# Fitting a nanobody to an HP0495 family protein

This site posed a problem of mixed chemistry: exposed carboxylates that are costly to strip of water lay beside nonpolar side chains and open backbone groups. It spanned a helix, a loop and a strand of an HP0495 family protein from Desulfogranum.

Target sequence, possibly a single domain: MKKKTLNIPVEGCKPEISYPCLWQYKIIGTDRDSIIDAVMDLLPTTDHLLANSHTSSGGRYVSMNLELVVQSEEQRLSLYDQLVKNPVIKIVL

Starting nanobody: QVQLQESGGGLVQAGGSLRLSCAASGSIPSANSMTWYRQAPGKQREWVATMIPAGITYYASSVEGRFTLSRDNAKNTVYLQMNSLKPEDTAVYYCNLKTPDNKYWGQGTQVTVSS

Computed backbone of the complex, before any changes:
Amino acid sequence: MKKKTLNIPVEGCKPEISYPCLWQYKIIGTDRDSIIDAVMDLLPTTDHLLANSHTSSGGRYVSMNLELVVQSEEQRLSLYDQLVKNPVIKIVL
Amino acid sequence: QVQLQESGGGLVQAGGSLRLSCAASGSIPSANSMTWYRQAPGKQREWVATMIPAGITYYASSVEGRFTLSRDNAKNTVYLQMNSLKPEDTAVYYCNLKTPDNKYWGQGTQVTVSS
Repeated sequence: MKKKTLNIPVEGCKPEISYPCLWQYKIIGTDRDSIIDAVMDLLPTTDHLLANSHTSSGGRYVSMNLELVVQSEEQRLSLYDQLVKNPVIKIVL
Repeated sequence: QVQLQESGGGLVQAGGSLRLSCAASGSIPSANSMTWYRQAPGKQREWVATMIPAGITYYASSVEGRFTLSRDNAKNTVYLQMNSLKPEDTAVYYCNLKTPDNKYWGQGTQVTVSS
């Protein structure tokens, strides 16, 4: 089953994403350079933009915005999972 | 199979400049990224800079504004221009090539920055 459907008997909203599409992840951790190195290891041959976006209150956390064109839901969800599992990354939004 | 050859290391006074080269040979996929790491004696390996396939570059906080990556596609060579060198930049510098299937490492080139 690829996704929830628009034609379910119960009137429900099933968001569908048309691929390829531009996607953003917000990546939060404690060390900017480690986050960048980790992202480069996960996306060694895929073009992306990775930029600082915000330092959290107290300066203990850094937030980076990772933007890329995802080709499929499988890619989008797989990348999310790999980012979440990386020990230098605390939160992925 | 890819082989990497670093060159351009040496001894330089603080405030000086060096340009490192990483020449890649063999069957090199066009979709690749090139990264410089460095390791000083008694310290962990440190990420320095990366160029992704589109040519977008990223730099470690300690080198941003002083180091610049560039690429000569005709020579399959990536350069690290190192300006305003500090004694803290003293390390063995390694280049790393990542492709869809593999990661390759050079043997390293020594950079020594004297005060």

All structures and binding outcomes here were computed, and none was measured. Numbering runs sequentially along each chain, without an antibody scheme, and residues belong to the binder unless labelled as the target's. Each variant was made from, and compared with, the best design so far, called the parent sequence.

Initially, CDR2 lay across target Ile36, Met40 and the adjoining loop and strand. Framework residues met the target helix, CDR3 approached its end, and CDR1 bordered the loop.

## 1. p.Ile28Asp, p.Ala31Lys and p.Asn32Tyr

This CDR1 variant gained predicted affinity and became the parent sequence. Tyr32 rested against target Thr45, which asparagine had only grazed, while Lys31 stayed peripheral and Asp28 made no lasting contact. Ser33 gained packing and a backbone-to-backbone hydrogen bond with target Pro44, although Tyr58 lost its bond to the target His48 backbone. The new ring may have seated CDR1 better, but no mutation was tested alone.

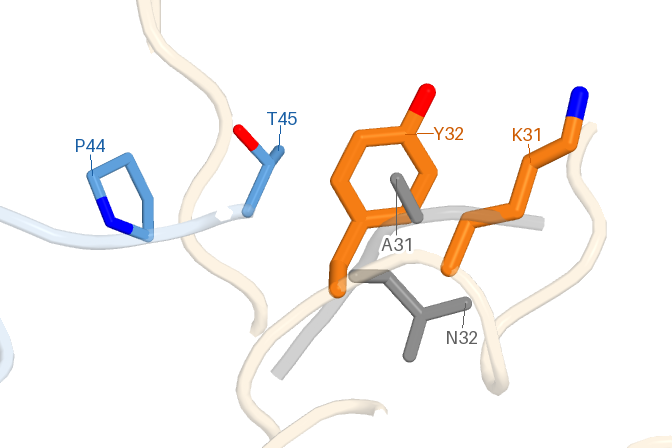
The p.Asn32Tyr and p.Ala31Lys mutations beside target Pro44 and Thr45, with old side chains gray, new ones orange and target residues blue. In every panel, a dashed line is a polar contact in that particular model; some don't hold up in repeat predictions, and the text doesn't count them.

## 2. p.Thr50Val, p.Tyr58Asn and p.Lys98Arg

With these mutations included, the binder was predicted to fall far short of the parent sequence. No reliable binding arrangement emerged. Previously, Thr50 had touched target Met40, Lys98 had paired with target Asp41, and Tyr58 had covered target Ile36, Met40 and Leu50 while hydrogen bonding to the Leu50 backbone. A short, polar asparagine probably could not do both of the tyrosine's jobs.

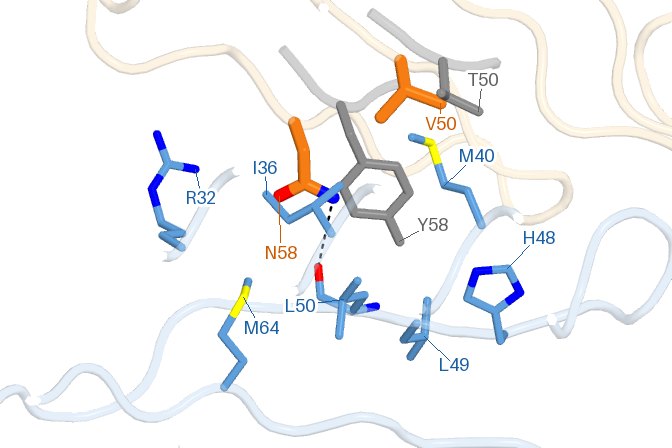
The p.Tyr58Asn and p.Thr50Val mutations near target Ile36, Met40 and Leu50.

## 3. p.Pro53Leu, p.Tyr58Phe and p.Tyr59His

This variant's modelled engagement with the target faded sharply, and its placement was uncertain. The mutations replaced a rigid proline beside target Thr45, removed the Tyr58 hydroxyl, and altered a residue whose backbone had bonded to target Arg32. Any of them could have contributed.

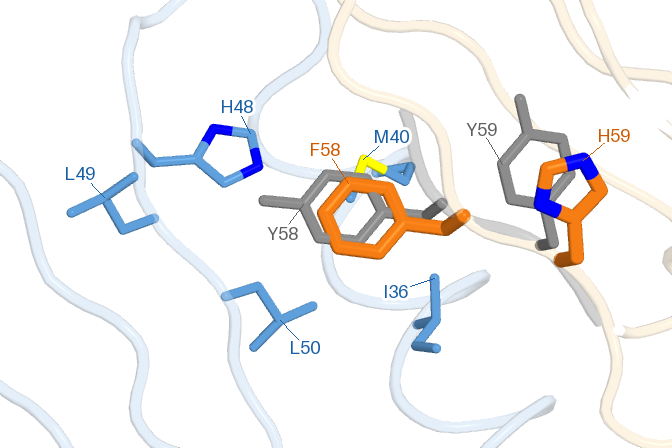
The p.Tyr58Phe and p.Tyr59His mutations with target Ile36, Met40 and Leu50.

## 4. p.Lys31Phe and p.Tyr58Gly

When this pair was modelled, the complex was greatly destabilized and had no dependable geometry. Lys31 had only skimmed the target loop, so the likelier cause was Gly58, which left no side chain to cover the target's nonpolar patch.

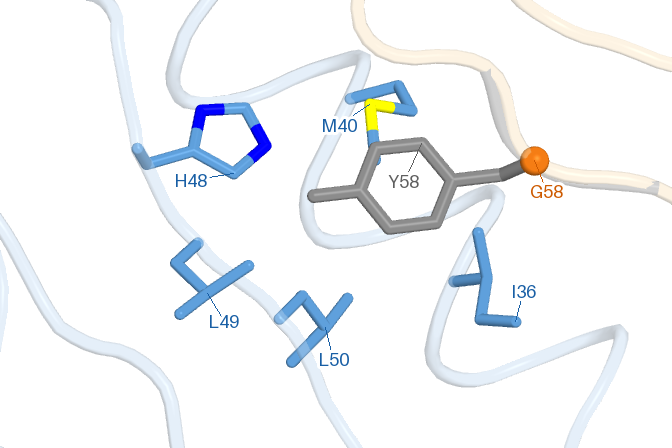
The p.Tyr58Gly mutation, laid onto the earlier design's pose, near target Ile36, Met40 and Leu50.

## 5. p.Thr99His

Predicted binding improved after this mutation, and it was carried forward. Both threonine and histidine merely brushed target Pro44 from CDR3, so the contacts did not explain the gain.

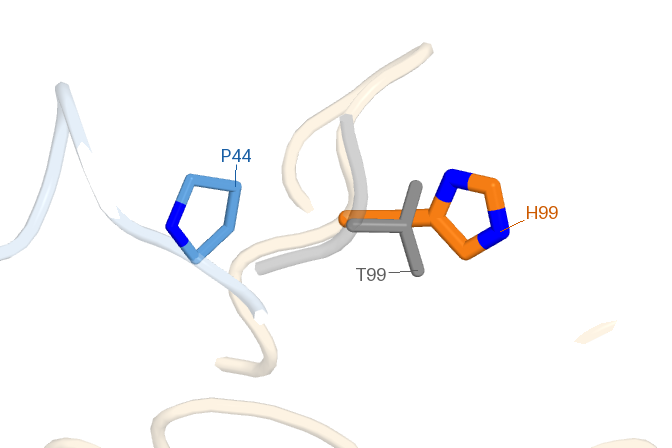
The p.Thr99His mutation beside target Pro44.

## 6. p.Lys98Arg

This CDR3 variant lost predicted affinity and was set aside. Lysine had lain against target Met40, Asp41 and Pro44, forming a salt bridge with the aspartate. Arginine kept those contacts and added a bridge to target Asp37. An extra ion pair need not help: the broader guanidinium group may have carried a cost in fit that the contacts did not reveal.

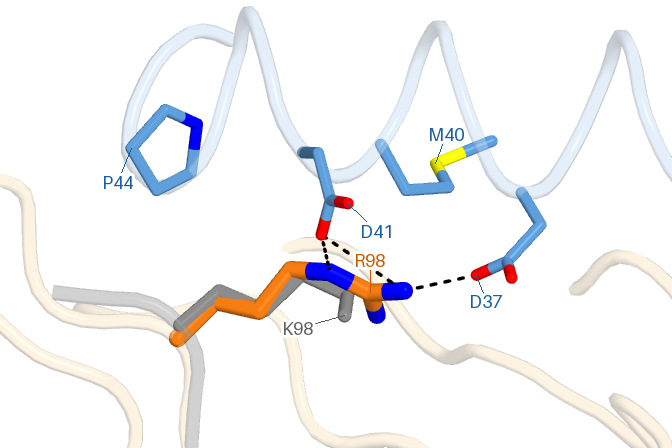
The p.Lys98Arg mutation among target Asp37, Met40, Asp41 and Pro44.

## 7. p.Pro53Ile, p.Ala54Ser and p.Lys98Arg

Carrying this set, the binder was expected to underperform the parent sequence. Residue 53 shifted from target Thr45 to target Asp47, Ser54 added a hydrogen bond to that aspartate, and Arg98 again bridged target Asp37 and Asp41. However, Ser33 and Pro100 both lost their packing against target Pro44, suggesting that the polar gains came with a looser fit around the loop.

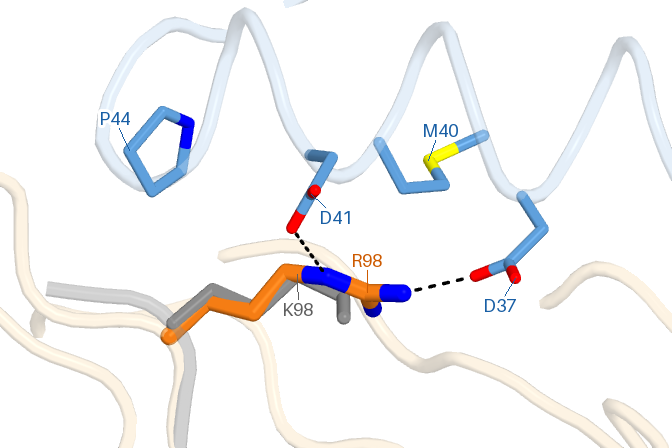
The p.Lys98Arg mutation in this variant, with target Asp37, Met40, Asp41 and Pro44.

## 8. p.Tyr32Ile and p.Ile52Phe

Computed engagement dropped steeply in this variant, which could not be placed with confidence. Ile52 had fitted against target Met40, Asp47 and His48, where a phenyl ring may have been too bulky. Removing the Tyr32 ring from target Thr45 could also have mattered.

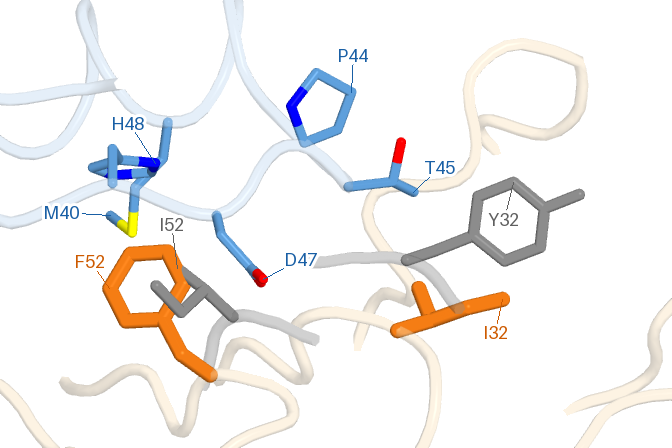
The p.Ile52Phe and p.Tyr32Ile mutations near target Met40, Thr45, Asp47 and His48.

## 9. p.Ile52Arg, p.Tyr58Met and p.Tyr59Arg

Modelling these CDR2 mutations gave a severely destabilized complex with no trustworthy arrangement. Arg52 would have brought charge to the nonpolar contact with target Met40, while Met58 lacked a hydroxyl for the target Leu50 backbone. Neither effect could be separated from that of Arg59.

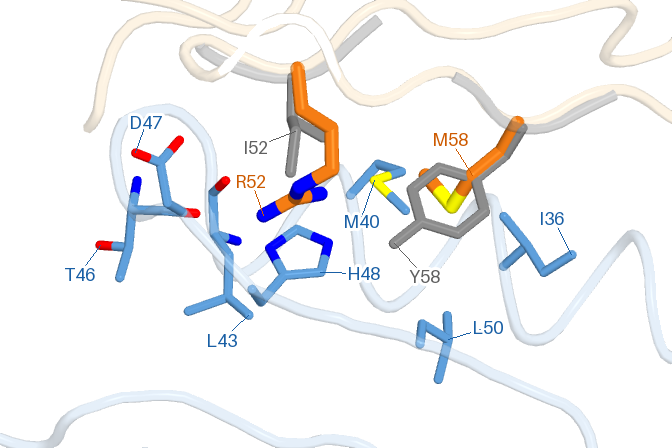
The p.Tyr58Met and p.Ile52Arg mutations, overlaid on the earlier pose, near target Ile36, Met40, His48 and Leu50.

## 10. p.Ile52Leu and p.Pro53His

Predicted binding after these mutations was greatly reduced. Leu52 kept target Met40 and His48 but lost target Asp47, to which His53 now hydrogen bonded. Ala54 lost its hold on that aspartate, and Ser33 its packing against target Pro44. Altered branching, loss of the proline ring, or both may have reshaped CDR2.

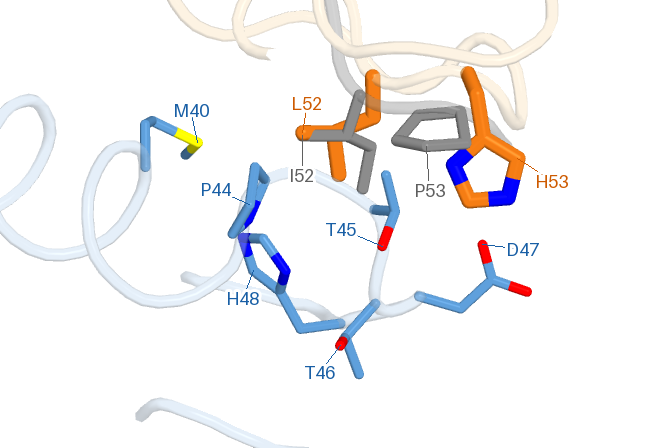
The p.Pro53His and p.Ile52Leu mutations beside target Met40, Thr45, Asp47 and His48.

## 11. p.Lys31Ile, p.Ala54Gly and p.His99Thr

This variant lost affinity in the model. Ile31 remained peripheral, and Gly54 kept its backbone bond to target Asp47 without alanine's packing. Lys98 drew away from target Met40 and Pro44, and Pro100 from target Pro44. Reversing the favorable mutation of variant 5 plausibly explained part of the loss.

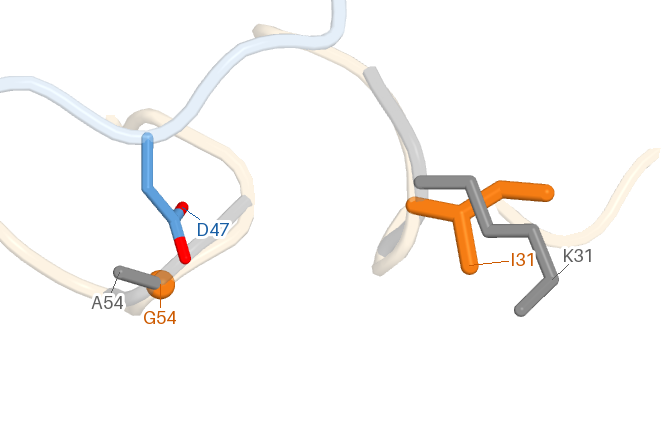
The p.Ala54Gly and p.Lys31Ile mutations with target Asp47.

## 12. p.Ile52Lys, p.Pro53His and p.Ile56Gln

With these mutations present, the binder was predicted to trail the parent sequence badly, and no convincing complex emerged. Ile56 had scarcely reached target His48, so a charge replacing the well-packed Ile52, or histidine replacing proline beside target Thr45, seemed the likelier cause.

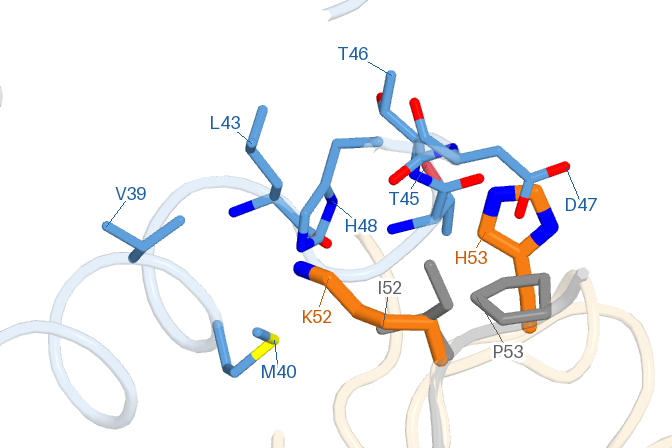
The p.Ile52Lys and p.Pro53His mutations, superimposed on the earlier pose, near target Met40, Thr45, Asp47 and His48.

## 13. p.Ile52Val

This variant's predicted engagement weakened. Valine, one carbon smaller, still touched target Met40 but no longer reached target Asp47 or His48. Ala54 also let go of target Asp47, and Ser33 lost packing against target Pro44. Isoleucine's full length apparently helped seat the binder along the loop.

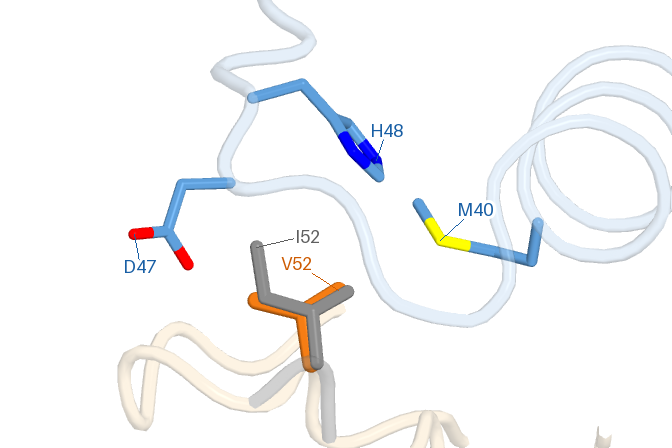
The p.Ile52Val mutation near target Met40, Asp47 and His48.

## 14. p.Tyr58Phe

When this mutation was modelled alone, the complex was strongly destabilized, leaving the binder's position unresolved. Phenylalanine retained the ring and lacked only the hydroxyl. This implicated the hydrogen bond to the target Leu50 backbone as an anchor, consistent with the large losses in every variant that replaced Tyr58.

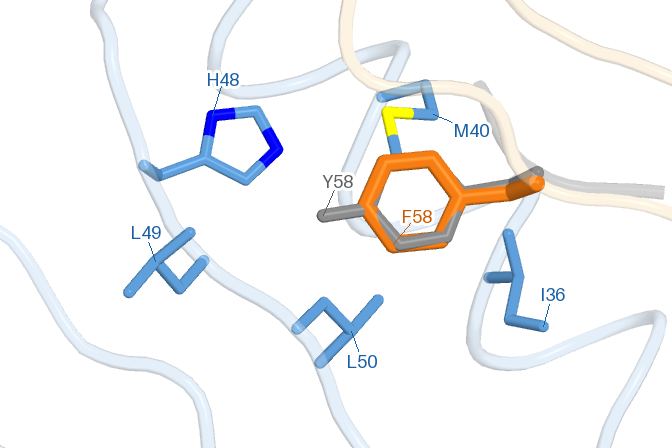
The p.Tyr58Phe mutation near target Ile36, Met40 and Leu50.

## 15. p.Pro53Ile and p.Pro100Ile

Computed binding after this pair was much reduced, so variant 5 remained the parent sequence. Ile53 still met target Thr45, but Ile100 lost that residue and kept only target Pro44. Lys98 gained a salt bridge to target Asp37, while Ser33 and Ala54 lost packing against the target loop. One or both prolines may have supported a useful backbone shape.

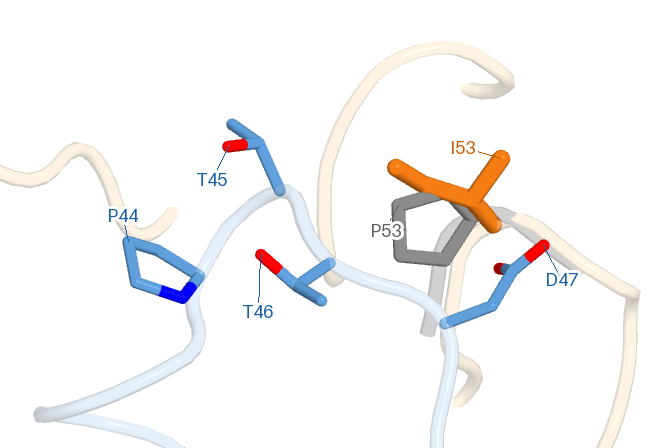
The p.Pro53Ile mutation beside target Pro44, Thr45, Thr46 and Asp47.

## 16. p.Ser33Ala, p.Pro53Val and p.Ala54Gly

This variant gained predicted affinity and became the parent sequence. Ala33 preserved the packing and backbone bond with target Pro44, neither of which required serine's hydroxyl. Val53 stayed against target Thr45, showing that proline was dispensable here, while Gly54 gave up the hydrogen bond and packing with target Asp47. With no new contact, the improvement had no evident explanation.

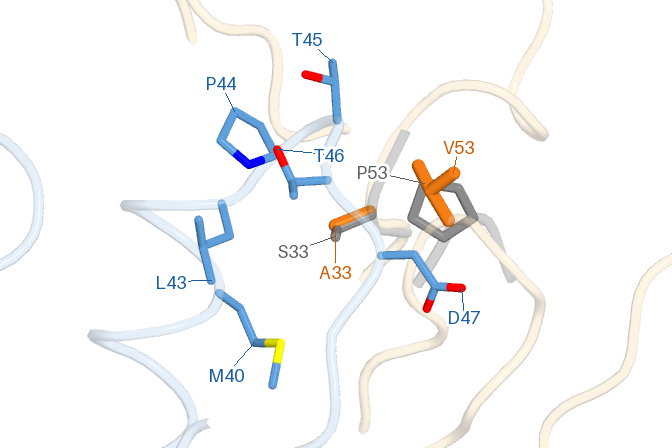
The p.Pro53Val and p.Ser33Ala mutations near target Pro44, Thr45 and Asp47.

## 17. p.Ile56Arg and p.Asn102Gly

With both mutations included, the binder was predicted to outbind the parent sequence, and both were kept. Where isoleucine had only grazed the target, Arg56 hydrogen bonded to the target His48 backbone and lay against target Leu49. Arginine's long stem and hydrogen-donating tip plausibly suited this strand edge. Residue 102 made no lasting contact before or after, though glycine could have helped indirectly.

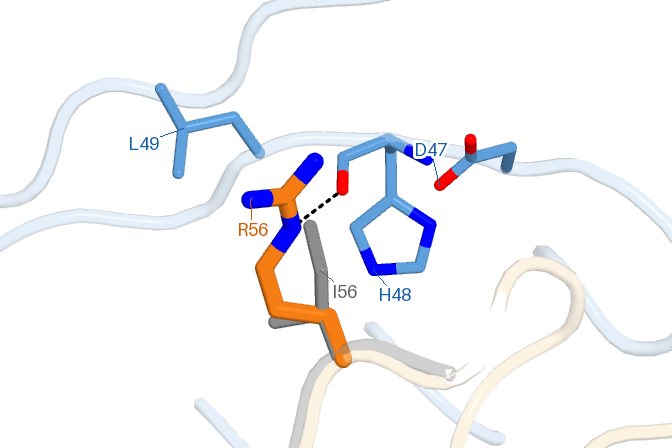
The p.Ile56Arg mutation beside target Asp47, His48 and Leu49.

## What this target wants from a binder

Variant 17 was the best design overall, predicted to bind far better than the starting nanobody through a confidently modelled interface. It combined the mutations of variants 1, 5, 16 and 17.

Final sequence: QVQLQESGGGLVQAGGSLRLSCAASGSDPSKYAMTWYRQAPGKQREWVATMIVGGRTYYASSVEGRFTLSRDNAKNTVYLQMNSLKPEDTAVYYCNLKHPDGKYWGQGTQVTVSS

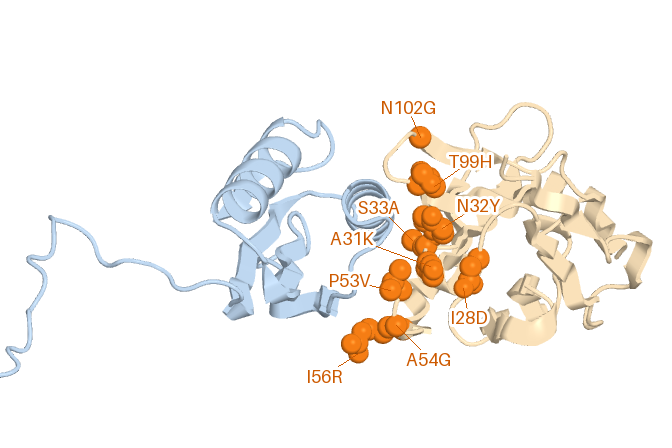
The whole final complex, with the target pale blue, the binder pale orange and side chains that differ from the start as orange spheres.

The predictions most clearly favored Tyr58, with its ring over target Ile36, Met40 and Leu50 and its hydroxyl on the strand backbone, and Ile52 against target Met40 and His48. Single mutations also favored lysine over arginine at 98, beside target Asp37 and Asp41, and histidine over threonine at 99.

Support for Tyr32, Ala33 and Val53 around target Pro44 and Thr45, and for Arg56 at the strand edge, came only from combinations. Tyr37, Trp47, Ser61, Glu64 and Lys103 supplied aromatic and polar partners for the target helix but were never varied.

The predictions argued against removing the Tyr58 hydroxyl, changing the size, shape or charge of residue 52, or trading close packing along the target loop for extra polar contacts.